# Antibody contacts on the helical face of ribonuclease P protein component 4

The binder covers a largely helical surface of ribonuclease P protein component 4 from Methanosphaera stadtmanae. A basic N-terminal loop leads into a helix bearing a tryptophan, several isoleucines and charged side chains, and a second helix lies alongside. The binder is an antibody Fv. All structures and binding outcomes here come from prediction, and none has been measured.

Target sequence: MSRRKRPNWINTIALERMQILFEQAEKEFSKHPERSDRYVKLTRNISTKYNIPLPNYWRGRFCKNCNKFLKPGSNLRVRLSNNTISRKCLECGDLKKVPYTKKN

Starting design: VH: QVQLVQSGAEVKKPGSSVKVSCKASGGTFSYGLLSWVRQAPGQGLEYLGYITPILGKANYNEKFKGRVTITADKSTSTAYMELSSLRSEDTAVYYCARPSTSDIYQGPSFDVWGQGTMVTVSS VL: DVVMTQSPLSLPVTLGQPASISCRSSQSLVNEDGDNALNWFQQRPGQSPRRLIYKGSNRDSGVPDRFSGSGSGTDFTLKISRVEAEDVGVYYCMQTAGDSPTFGQGTKLEIK

A model of the two together, with the target as the first chain:
């Protein structure tokens, strides 16, 4: 098995690049949402190519169905009902429900 | 084009510390490792460590761990290298360098270099 | 650490003649991408280093085509097809396959 120890800087560079892309996606969304969507694609490609999990701040900030950048209150609708958080992508209609049990 | 501009030459006594700055200017600020390399007079190149300026995460050549500190101030696009407990053999030109390529597997493949900072340690 | 060994360390050359510099690593420089993590640098007198070659054989922008890199794995060569006066300086190979980049000792190119 070709399990060579990975140089320490691969993870570090990839995580920094993902943070830059997130900050740009946030910054560009209101005027140039298509650029924000491109930054989602770039971020996911880095995660896949280098096998590095997305940082928590990216979670819930893009639609897994249509791959667009999501901003709550704009193109992402968040509702609380009973013990469930529902998250709806307003770009494609994709709906995800998450248990609401231990959030403070 | 991105340029790296370093602080001026320093003369230091043994046992003291030096802090060299490296400012990125011109063009779009690119991501990647900002690294420090030194060259003693008449000698080859020696790697000291790197920092990711946005994350502020540093990594050091084991030879210098405990004596070198690398930091960055992203608001001014400036990185710093501080070397403590200076000895005469630390006399060298200190360079900052960074990659301009997006290829993560190539890592610290330095194609942009600062002009160098001469640090002289004399007793 | 990966040890980089250059030869020769001193290289006097007649203007217009070819020059060849060897670089050998203590372990393979092939990275996860299948590329060689090997760079060549030129340092002219009084100047900062300048990268000439990356990935073992790719010339950087603005580098004359008389410079070429070859080799793979552990054995690499930098060639200058016709040495010019401006080529005087020290040449270094550097690896980025391990946790710390390491340089060869340098090859000083001089005009006879």
């Amino acid at each position: 098995m070709s399990r060579r120890k990975r140089p320490n800087w691969i993870n570090t560079i990839a995580l920094e690049r993902m943070q830059i892309l997130f900050e740009q996606a946030e910054k560009e969304f209101s005027k140039h949402p298509e650029r924000s969507d491109r930054y989602v694609k770039l971020t996911r490609n880095i995660s896949t190519k280098y096998n590095i999990p997305l940082p928590n701040y990216w979670r819930g900030r893009f639609c897994k169905n249509c791959n667009k950048f999501l901003k709550p209150g704009s193109n992402l609708r968040v509702r609380l009902s009973n013990n469930t958080i529902s998250r709806k992508c307003l770009e494609c209609g994709d709906l995800k429900k998450v248990p609401y049990t231990k959030k403070n | 084009q991105v340029q790296l501009v370093q602080s001026g030459a320093e003369v230091k006594k043994p046992g003291s510390s030096v802090k060299v700055s490296c400012k990125a200017s011109g063009g779009t600020f690119s991501y990647g490792l900002l690294s420090w390399v030194r060259q003693a007079p008449g000698q080859g190149l020696e790697y000291l460590g790197y920092i990711t300026p946005i994350l502020g995460k540093a990594n050091y050549n084991e030879k210098f761990k405990g004596r070198v500190t690398i930091t960055a101030d992203k608001s001014t696009s400036t990185a710093y290298m501080e070397l403590s407990s200076l000895r005469s053999e630390d006399t060298a030109v200190y360079y900052c360098a960074r990659p301009s390529t997006s290829d993560i597997y190539q890592g610290p493949s330095f194609d942009v270099w600062g002009q160098g900072t001469m640090v002289t340690v004399s007793s | 650490d990966v040890v980089m060994t250059q030869s020769p360390l001193s290289l006097p050359v007649t203007l217009g003649q070819p020059a060849s510099i060897s670089c050998r690593s203590s372990q393979s420089l092939v990275n996860e991408d299948g590329d060689n993590a090997l760079n060549w640098f030129q340092q002219r007198p009084g100047q900062s280093p300048r990268r000439l070659i990356y990935k073992g054989s790719n010339r950087d922008s603005g580098v004359p085509d008389r410079f070429s890199g070859s080799g793979s794995g552990t054995d690499f060569t930098l060639k200058i097809s016709r040495v010019e006066a401006e080529d005087v300086g020290v040449y270094y190979c550097m690896q980025t396959a391990g946790d710390s980049p390491t340089f060869g000792q340098g090859t000083k190119l001089e005009i006879k």

Numbering is sequential along each chain rather than by an antibody scheme. Binder residues are prefixed VH or VL, and unprefixed residues belong to the target. Each mutant is built on, and compared with, the working design, meaning the best so far.

## Loops around the first helix

The first mutant is VH Leu33→Lys/VH Ile54→Tyr/VL Thr96→Phe. Initially, VH Leu33 rests on Trp9 and Ile13, VH Ile54 contacts Ile20 and makes a backbone hydrogen bond to Glu16, and VL Thr96 grazes Trp9. In the model, these mutations render the binder far less sticky toward the target. No reliable pose emerges. A charge beside hydrophobic residues or crowding by the new rings could be responsible, but the effects cannot be separated.

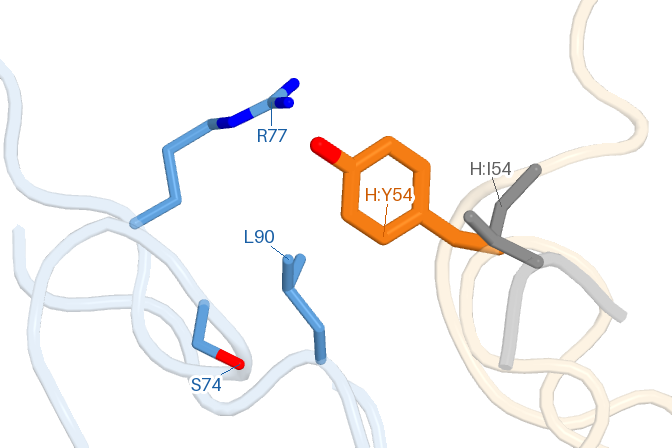
VH Ile54→Tyr, with the old binder laid onto the new pose, showing the old side chain in gray, the new in orange and target Ser74, Arg77 and Leu90 in blue. In every panel, a dashed line is a polar contact in that particular model; the discussion ignores those that don't recur across predictions.

VH Ser102→Asp alters a CDR-H3 residue whose backbone hydrogen-bonds to Arg17. This mutant will presumably bind on par with the working design and is not kept. Aspartate retains the bond and lies against Arg17, but forms no salt bridge, which may be why the complementary charge adds little.

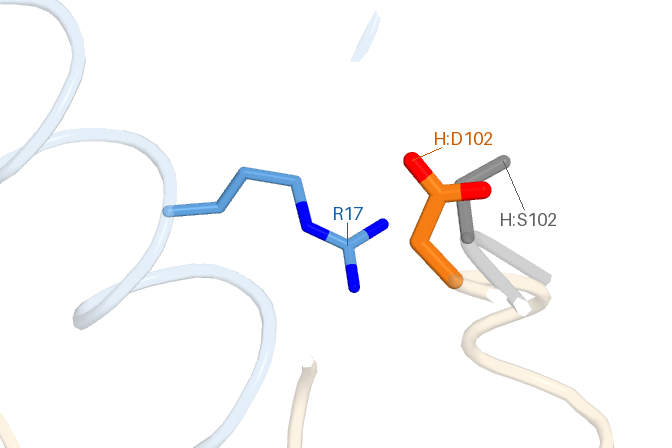
VH Ser102→Asp beside target Arg17.

VH Asn59→His replaces a CDR-H2 residue that only brushes Asn8. The mutation is expected to leave the complex about as stable, and is dropped. Histidine finds no consistent partner, suggesting that this peripheral position contributes little with either side chain.

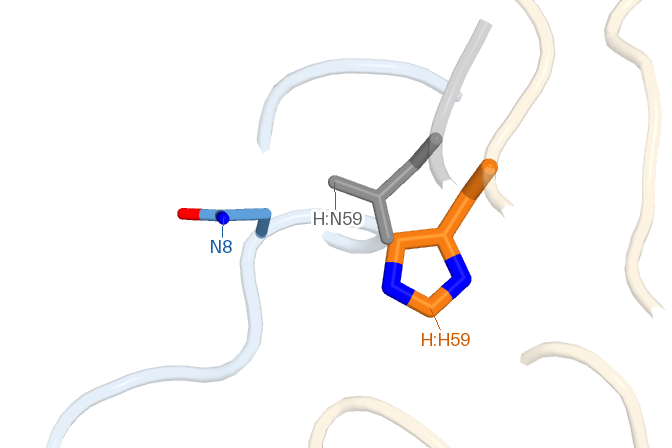
VH Asn59→His with target Asn8.

VH Ser102→Ala removes the hydroxyl from the serine whose backbone engages Arg17. With this mutation, binding would probably be compromised. The backbone bond survives and other contacts appear, so the contacts do not explain the decline. Since aspartate is tolerated, the position may prefer a polar side chain.

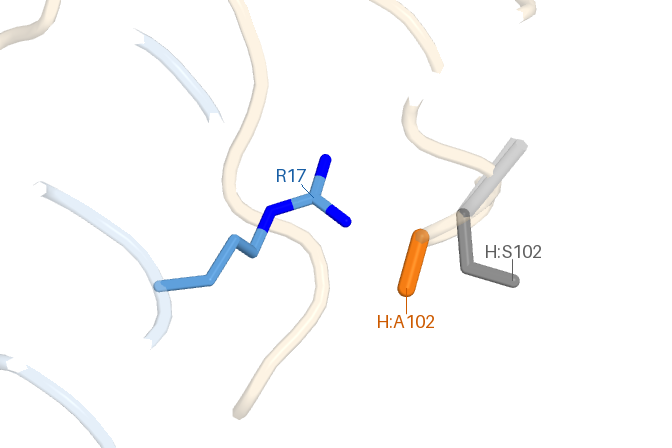
VH Ser102→Ala beside target Arg17.

## The N-terminal loop and the Trp9 region

VL Val30→Tyr enlarges a CDR-L1 residue that has no persistent target contact. It makes predicted binding weaker. Tyrosine reaches Met1, and backbone hydrogen bonds form from VL Glu32 to Arg3 and from VL Ala97 to Arg4. Holding a probably flexible terminus in place may cost more than these contacts return.

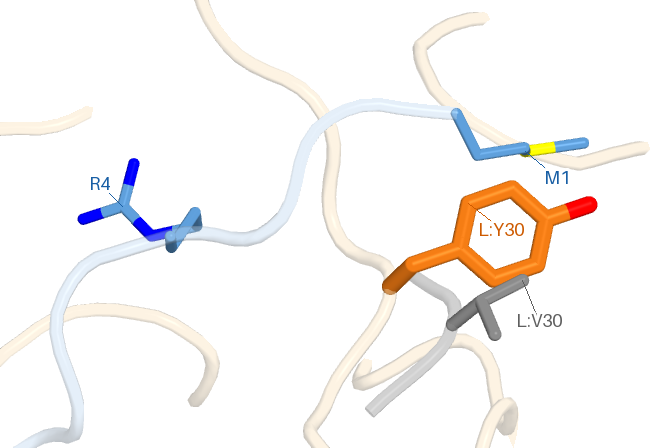
VL Val30→Tyr with target Met1 and Arg4.

VH Pro108→Leu changes a CDR-H3 residue lying against Trp9. As modelled, it renders the binder stickier toward the target, and the mutant becomes the working design. Leucine has the same partner as proline. Its larger, more adaptable hydrophobic side chain may fit the indole ring better, or losing proline may relax the loop.

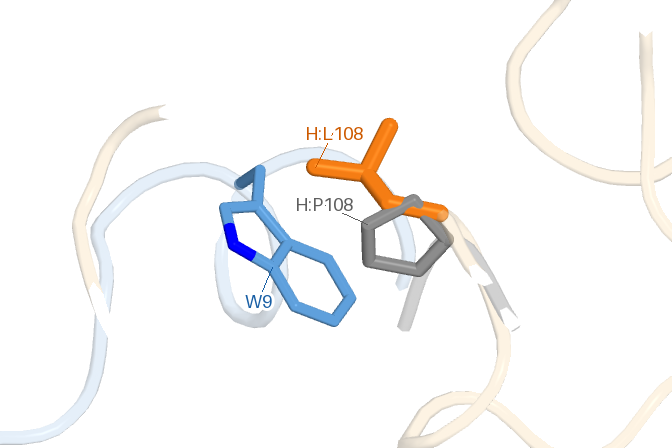
VH Pro108→Leu beside target Trp9.

VH Thr52→Lys/VL Glu32→Ser/VL Thr96→Trp spans both chains. VH Thr52 sits against Thr12 and Glu16, VL Glu32 forms a salt bridge with Arg6, and VL Thr96 skims Trp9. The mutant will presumably bind far more weakly than the working design. Its placement on the target is uncertain. Serine cannot maintain the salt bridge, and the two larger residues may crowd the helix, though no single cause is isolated.

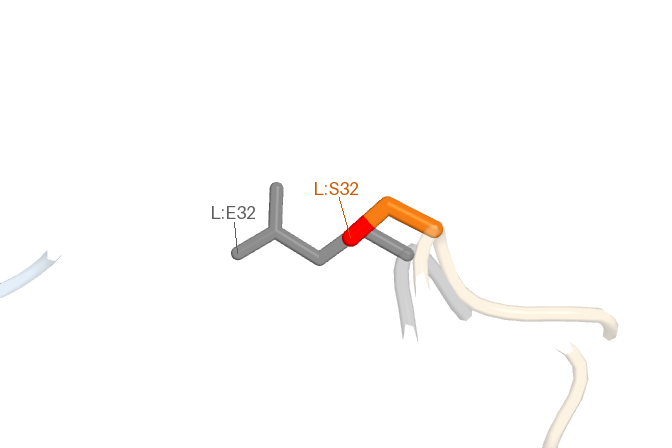
VL Glu32→Ser, with the old binder laid onto the new pose and no target residue near enough to draw.

VH Lys57→Thr shortens a CDR-H2 side chain that touches Thr12. It is expected to leave binding essentially unchanged and is not adopted. Threonine still meets Thr12, so that contact apparently needs neither the length nor the charge of lysine.

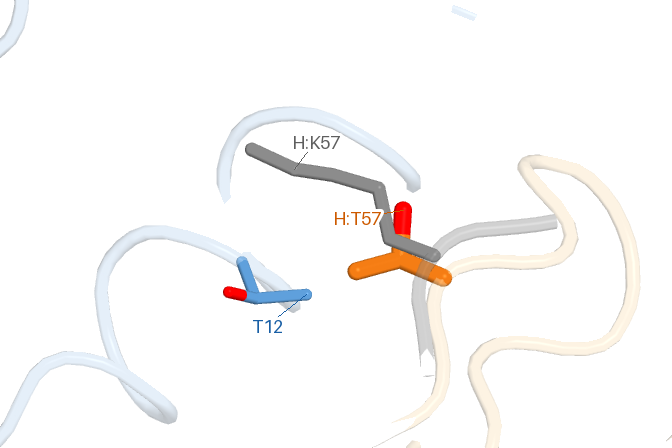
VH Lys57→Thr beside target Thr12.

## The patch between the helices and its rim

VH Tyr105→Phe removes the hydroxyl from a CDR-H3 ring that contacts Ile10, Lys49 and Tyr50. Binding would probably be severely compromised. The mutant cannot be placed with confidence. Because the mutation stands alone, the hydroxyl appears important, perhaps for loop shape or solvation, although no hydrogen bond to the target accounts for it.

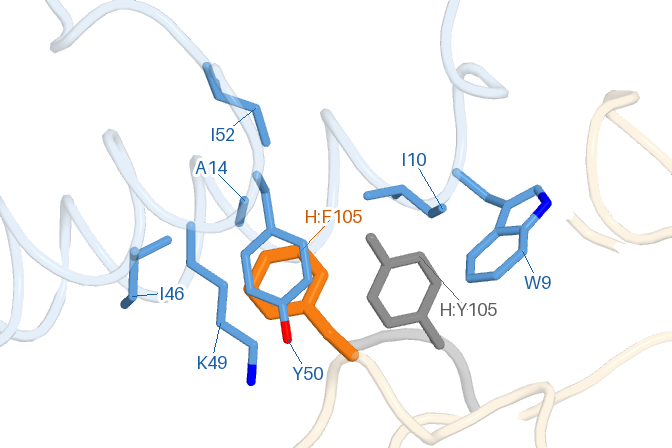
VH Tyr105→Phe with target Trp9, Ile10, Ala14, Ile46, Lys49, Tyr50 and Ile52.

VL Asn31→Gln lengthens a CDR-L1 residue with a backbone hydrogen bond to Arg4. Computed binding is little different, and the working design stands. Glutamine loses that bond and only grazes Arg3, Arg4 and Ile10. Small gains elsewhere, including VH Ile54 against Gln19, may compensate.

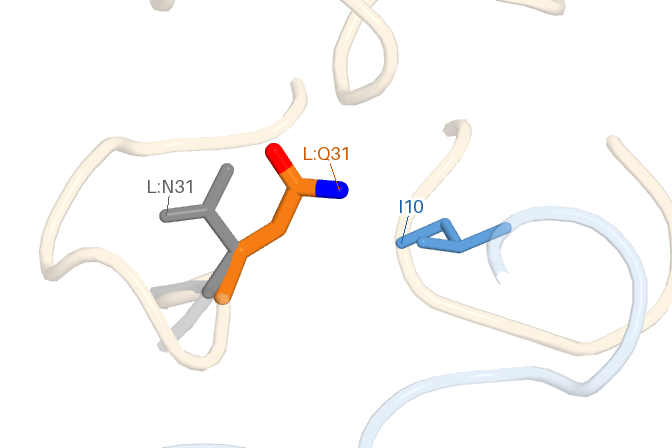
VL Asn31→Gln with target Ile10.

VH Ile104→Thr puts a polar group where CDR-H3 nestles against Ile10, Ile13, Ala14 and Tyr50. In the model, this renders the binder about as sticky as before, and isoleucine stays. Threonine gives up Ala14 but hydrogen-bonds to Arg17 and Tyr50, while VH Leu55 and VH Ser102 lose their backbone bonds to the target. The polar gains plausibly balance these losses.

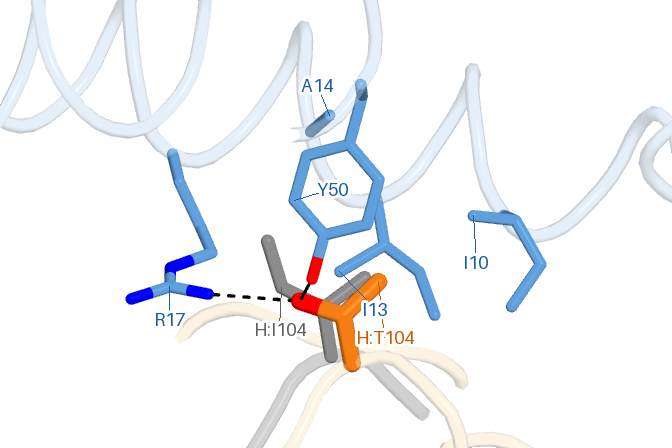
VH Ile104→Thr among target Ile10, Ile13, Ala14, Arg17 and Tyr50.

VH Pro53→Asn/VL Asp33→Trp/VL Thr96→Ile changes residues in marginal contact with Glu16, Lys49 and Trp9, respectively. The mutant will presumably bind on par with the working design and is set aside. Asparagine makes a backbone hydrogen bond to Glu16, tryptophan covers Lys49 and Tyr50, and isoleucine meets Trp9. However, VH Leu33 loses Trp9, VH Thr52 loses Thr12 and VH Tyr105 loses Tyr50, so packing seems merely redistributed.

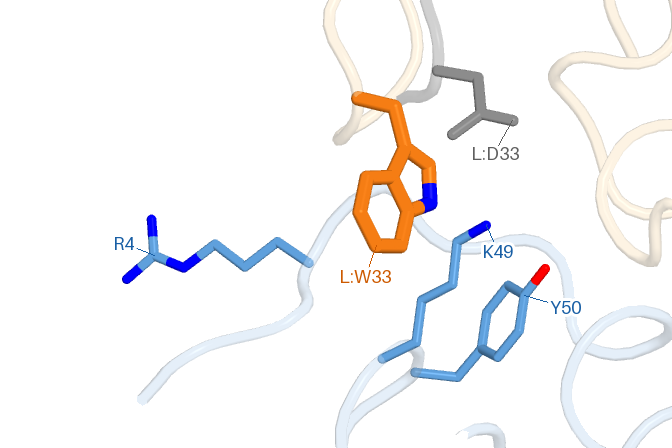
VL Asp33→Trp with target Arg4, Lys49 and Tyr50.

VH Leu55→Tyr/VH Tyr105→Phe/VH Leu108→Pro alters two heavy-chain loops. VH Leu55 contacts Leu15 and Glu16, VH Tyr105 lies against Ile10, Lys49 and Tyr50, and VH Leu108 covers Trp9. The combination is expected to weaken the complex greatly. It yields no dependable pose. Phenylalanine and proline are each the poorer residue at their positions when compared singly, so the result says little about tyrosine at VH 55.

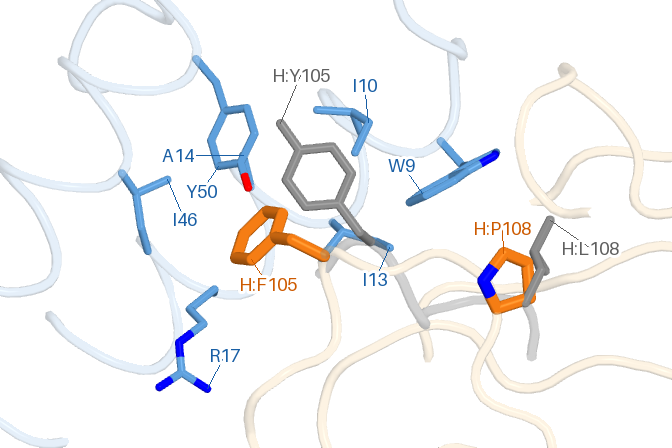
VH Tyr105→Phe/VH Leu108→Pro with target Trp9, Ile10, Ile13, Ala14, Arg17, Ile46 and Tyr50.

## The helix face from Ile13 to Gln19

VH Tyr31→His/VH Leu33→Ala/VH Asp103→Gly shrinks three side chains. In the working design, VH Leu33 touches Trp9 and Ile13, while the other two lack stable target contacts. Binding would probably be improved, and all three mutations are carried forward. Histidine has no steady partner, alanine just brushes Ile13, and glycine just brushes Arg17. Elsewhere, VH Ile54 gains Gln19, VH Ile104 gains Ile46 and VH Tyr105 gains Pro7. Reduced bulk may let the loops settle closer, but no one mutation can be credited.

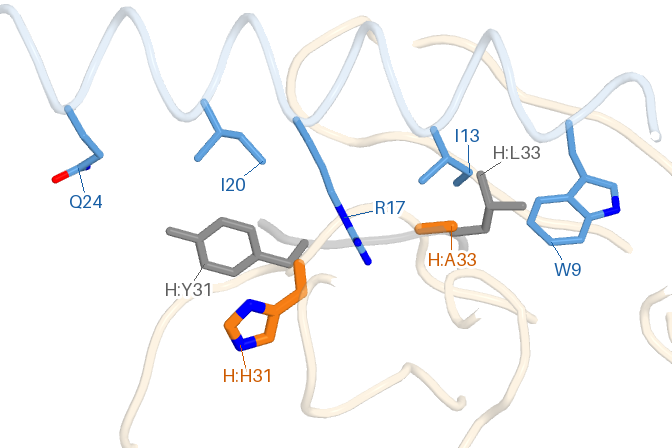
VH Leu33→Ala/VH Tyr31→His with target Trp9, Ile13, Arg17, Ile20 and Gln24.

VH Leu55→Tyr/VL Glu32→Asp/VL Thr96→Gly changes the leucine against Leu15 and Glu16, the glutamate that pairs with Arg6 and touches Tyr50, and the threonine skimming Pro7 and Trp9. Together they make predicted binding weaker. Tyrosine adds Thr12, aspartate switches the salt bridge to Arg4, and glycine scarcely meets Trp9. The CDR-H3 contacts with Ile46 and Pro7 disappear, as does a hydrogen bond from VL Asp33 to Tyr50, suggesting an unfavorable shift of the whole Fv.

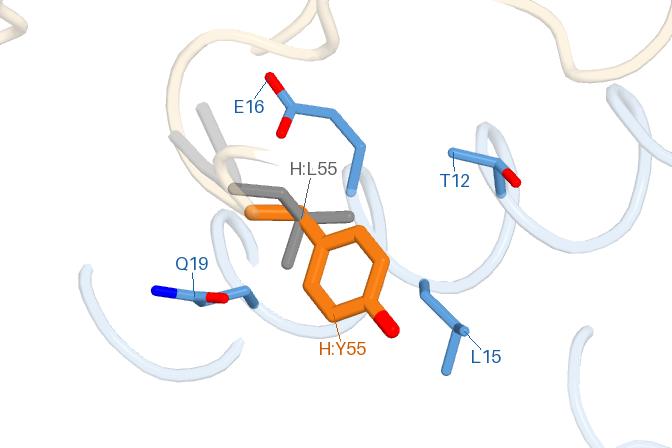
VH Leu55→Tyr with target Thr12, Leu15, Glu16 and Gln19.

VH His31→Lys/VH Leu55→Val/VL Asp99→Met replaces the unengaged histidine, the same leucine, and an aspartate hydrogen-bonded to the Asn8 backbone. As modelled, it renders the binder neither clearly more nor less sticky, and is not retained. Valine keeps the backbone bond to Glu16 and trades Leu15 for Gln19, while lysine and methionine make only glancing contacts. New hydrogen bonds from VH Ser30 to Glu16 and VH Ser102 to Arg17 may offset the loss at Asn8.

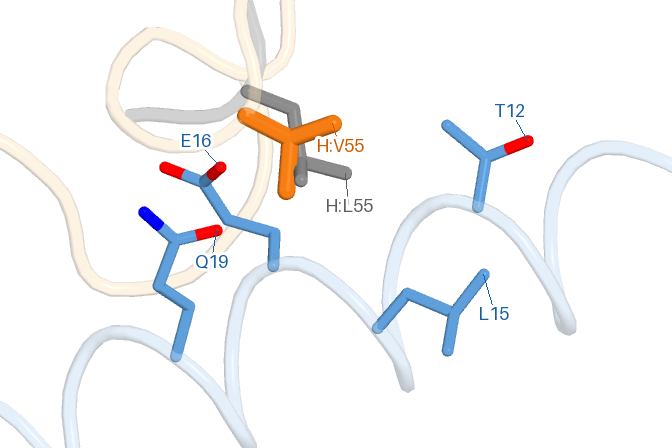
VH Leu55→Val with target Thr12, Leu15, Glu16 and Gln19.

VH Leu55→Thr changes only the leucine, which rests on Leu15 and Glu16 and bonds to the latter through its backbone. It is expected to strengthen the complex slightly, and the mutant becomes the working design. Like valine, threonine keeps the backbone bond and contacts Glu16 and Gln19, but its hydroxyl also hydrogen-bonds to Glu16. That bond plausibly supplies the small gain.

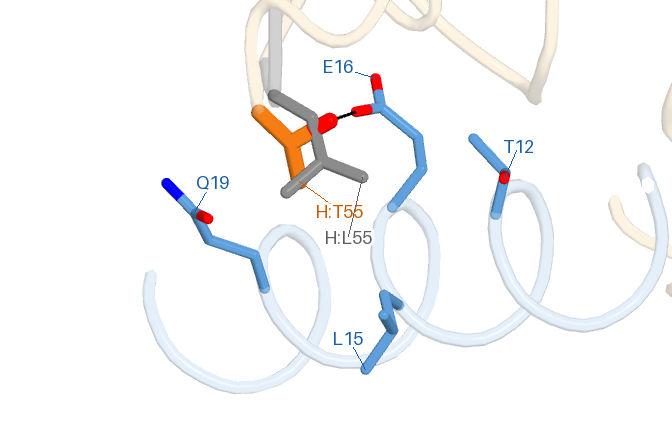
VH Leu55→Thr with target Thr12, Leu15, Glu16 and Gln19.

## The whole interface

The best design carries VH Tyr31→His/VH Leu33→Ala/VH Leu55→Thr/VH Asp103→Gly/VH Pro108→Leu, with VL unchanged. It is predicted to bind far better than the starting design, and its interface is modelled with confidence.

Final design: VH: QVQLVQSGAEVKKPGSSVKVSCKASGGTFSHGALSWVRQAPGQGLEYLGYITPITGKANYNEKFKGRVTITADKSTSTAYMELSSLRSEDTAVYYCARPSTSGIYQGLSFDVWGQGTMVTVSS VL: DVVMTQSPLSLPVTLGQPASISCRSSQSLVNEDGDNALNWFQQRPGQSPRRLIYKGSNRDSGVPDRFSGSGSGTDFTLKISRVEAEDVGVYYCMQTAGDSPTFGQGTKLEIK

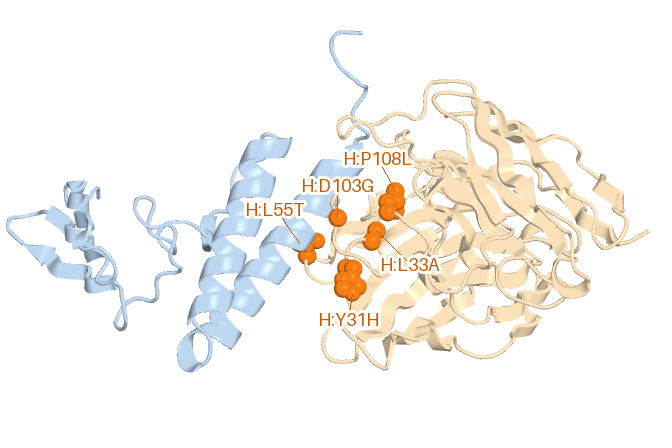
The final complex, with the target pale blue, the binder pale orange and side chains that differ from the start as orange spheres.

The predictions favor a hydrophobic center supplied by CDR-H3. Trp9 is covered by VH Leu108, preferred over proline, with help from VH Tyr50. VH Ile104 bridges the two helices, although threonine serves about equally. VH 105, against Pro7, Ile10 and Tyr50, needs its tyrosine, with even phenylalanine strongly disfavored.

Around this center, the favored design matches polar groups to the target's charges. Glu16 takes backbone hydrogen bonds from CDR-H2 and suits a small hydroxyl-bearing residue at VH 55. Beside Arg17, serine or aspartate at VH 102 fares better than alanine. Salt bridges join VL Glu32 to Arg6, VL Asp33 to Lys49 and framework VH Lys74 to Glu23, though none is tested alone. Smaller residues at VH 31, 33 and 103 are favored as a group.

The predictions argue against reaching for the N-terminus with tyrosine at VL 30, and suggest caution with combinations that put lysine against the first helix and an aromatic ring at VL 96. Extra contacts at the rim do not reliably improve predicted binding, particularly when central packing is lost in exchange.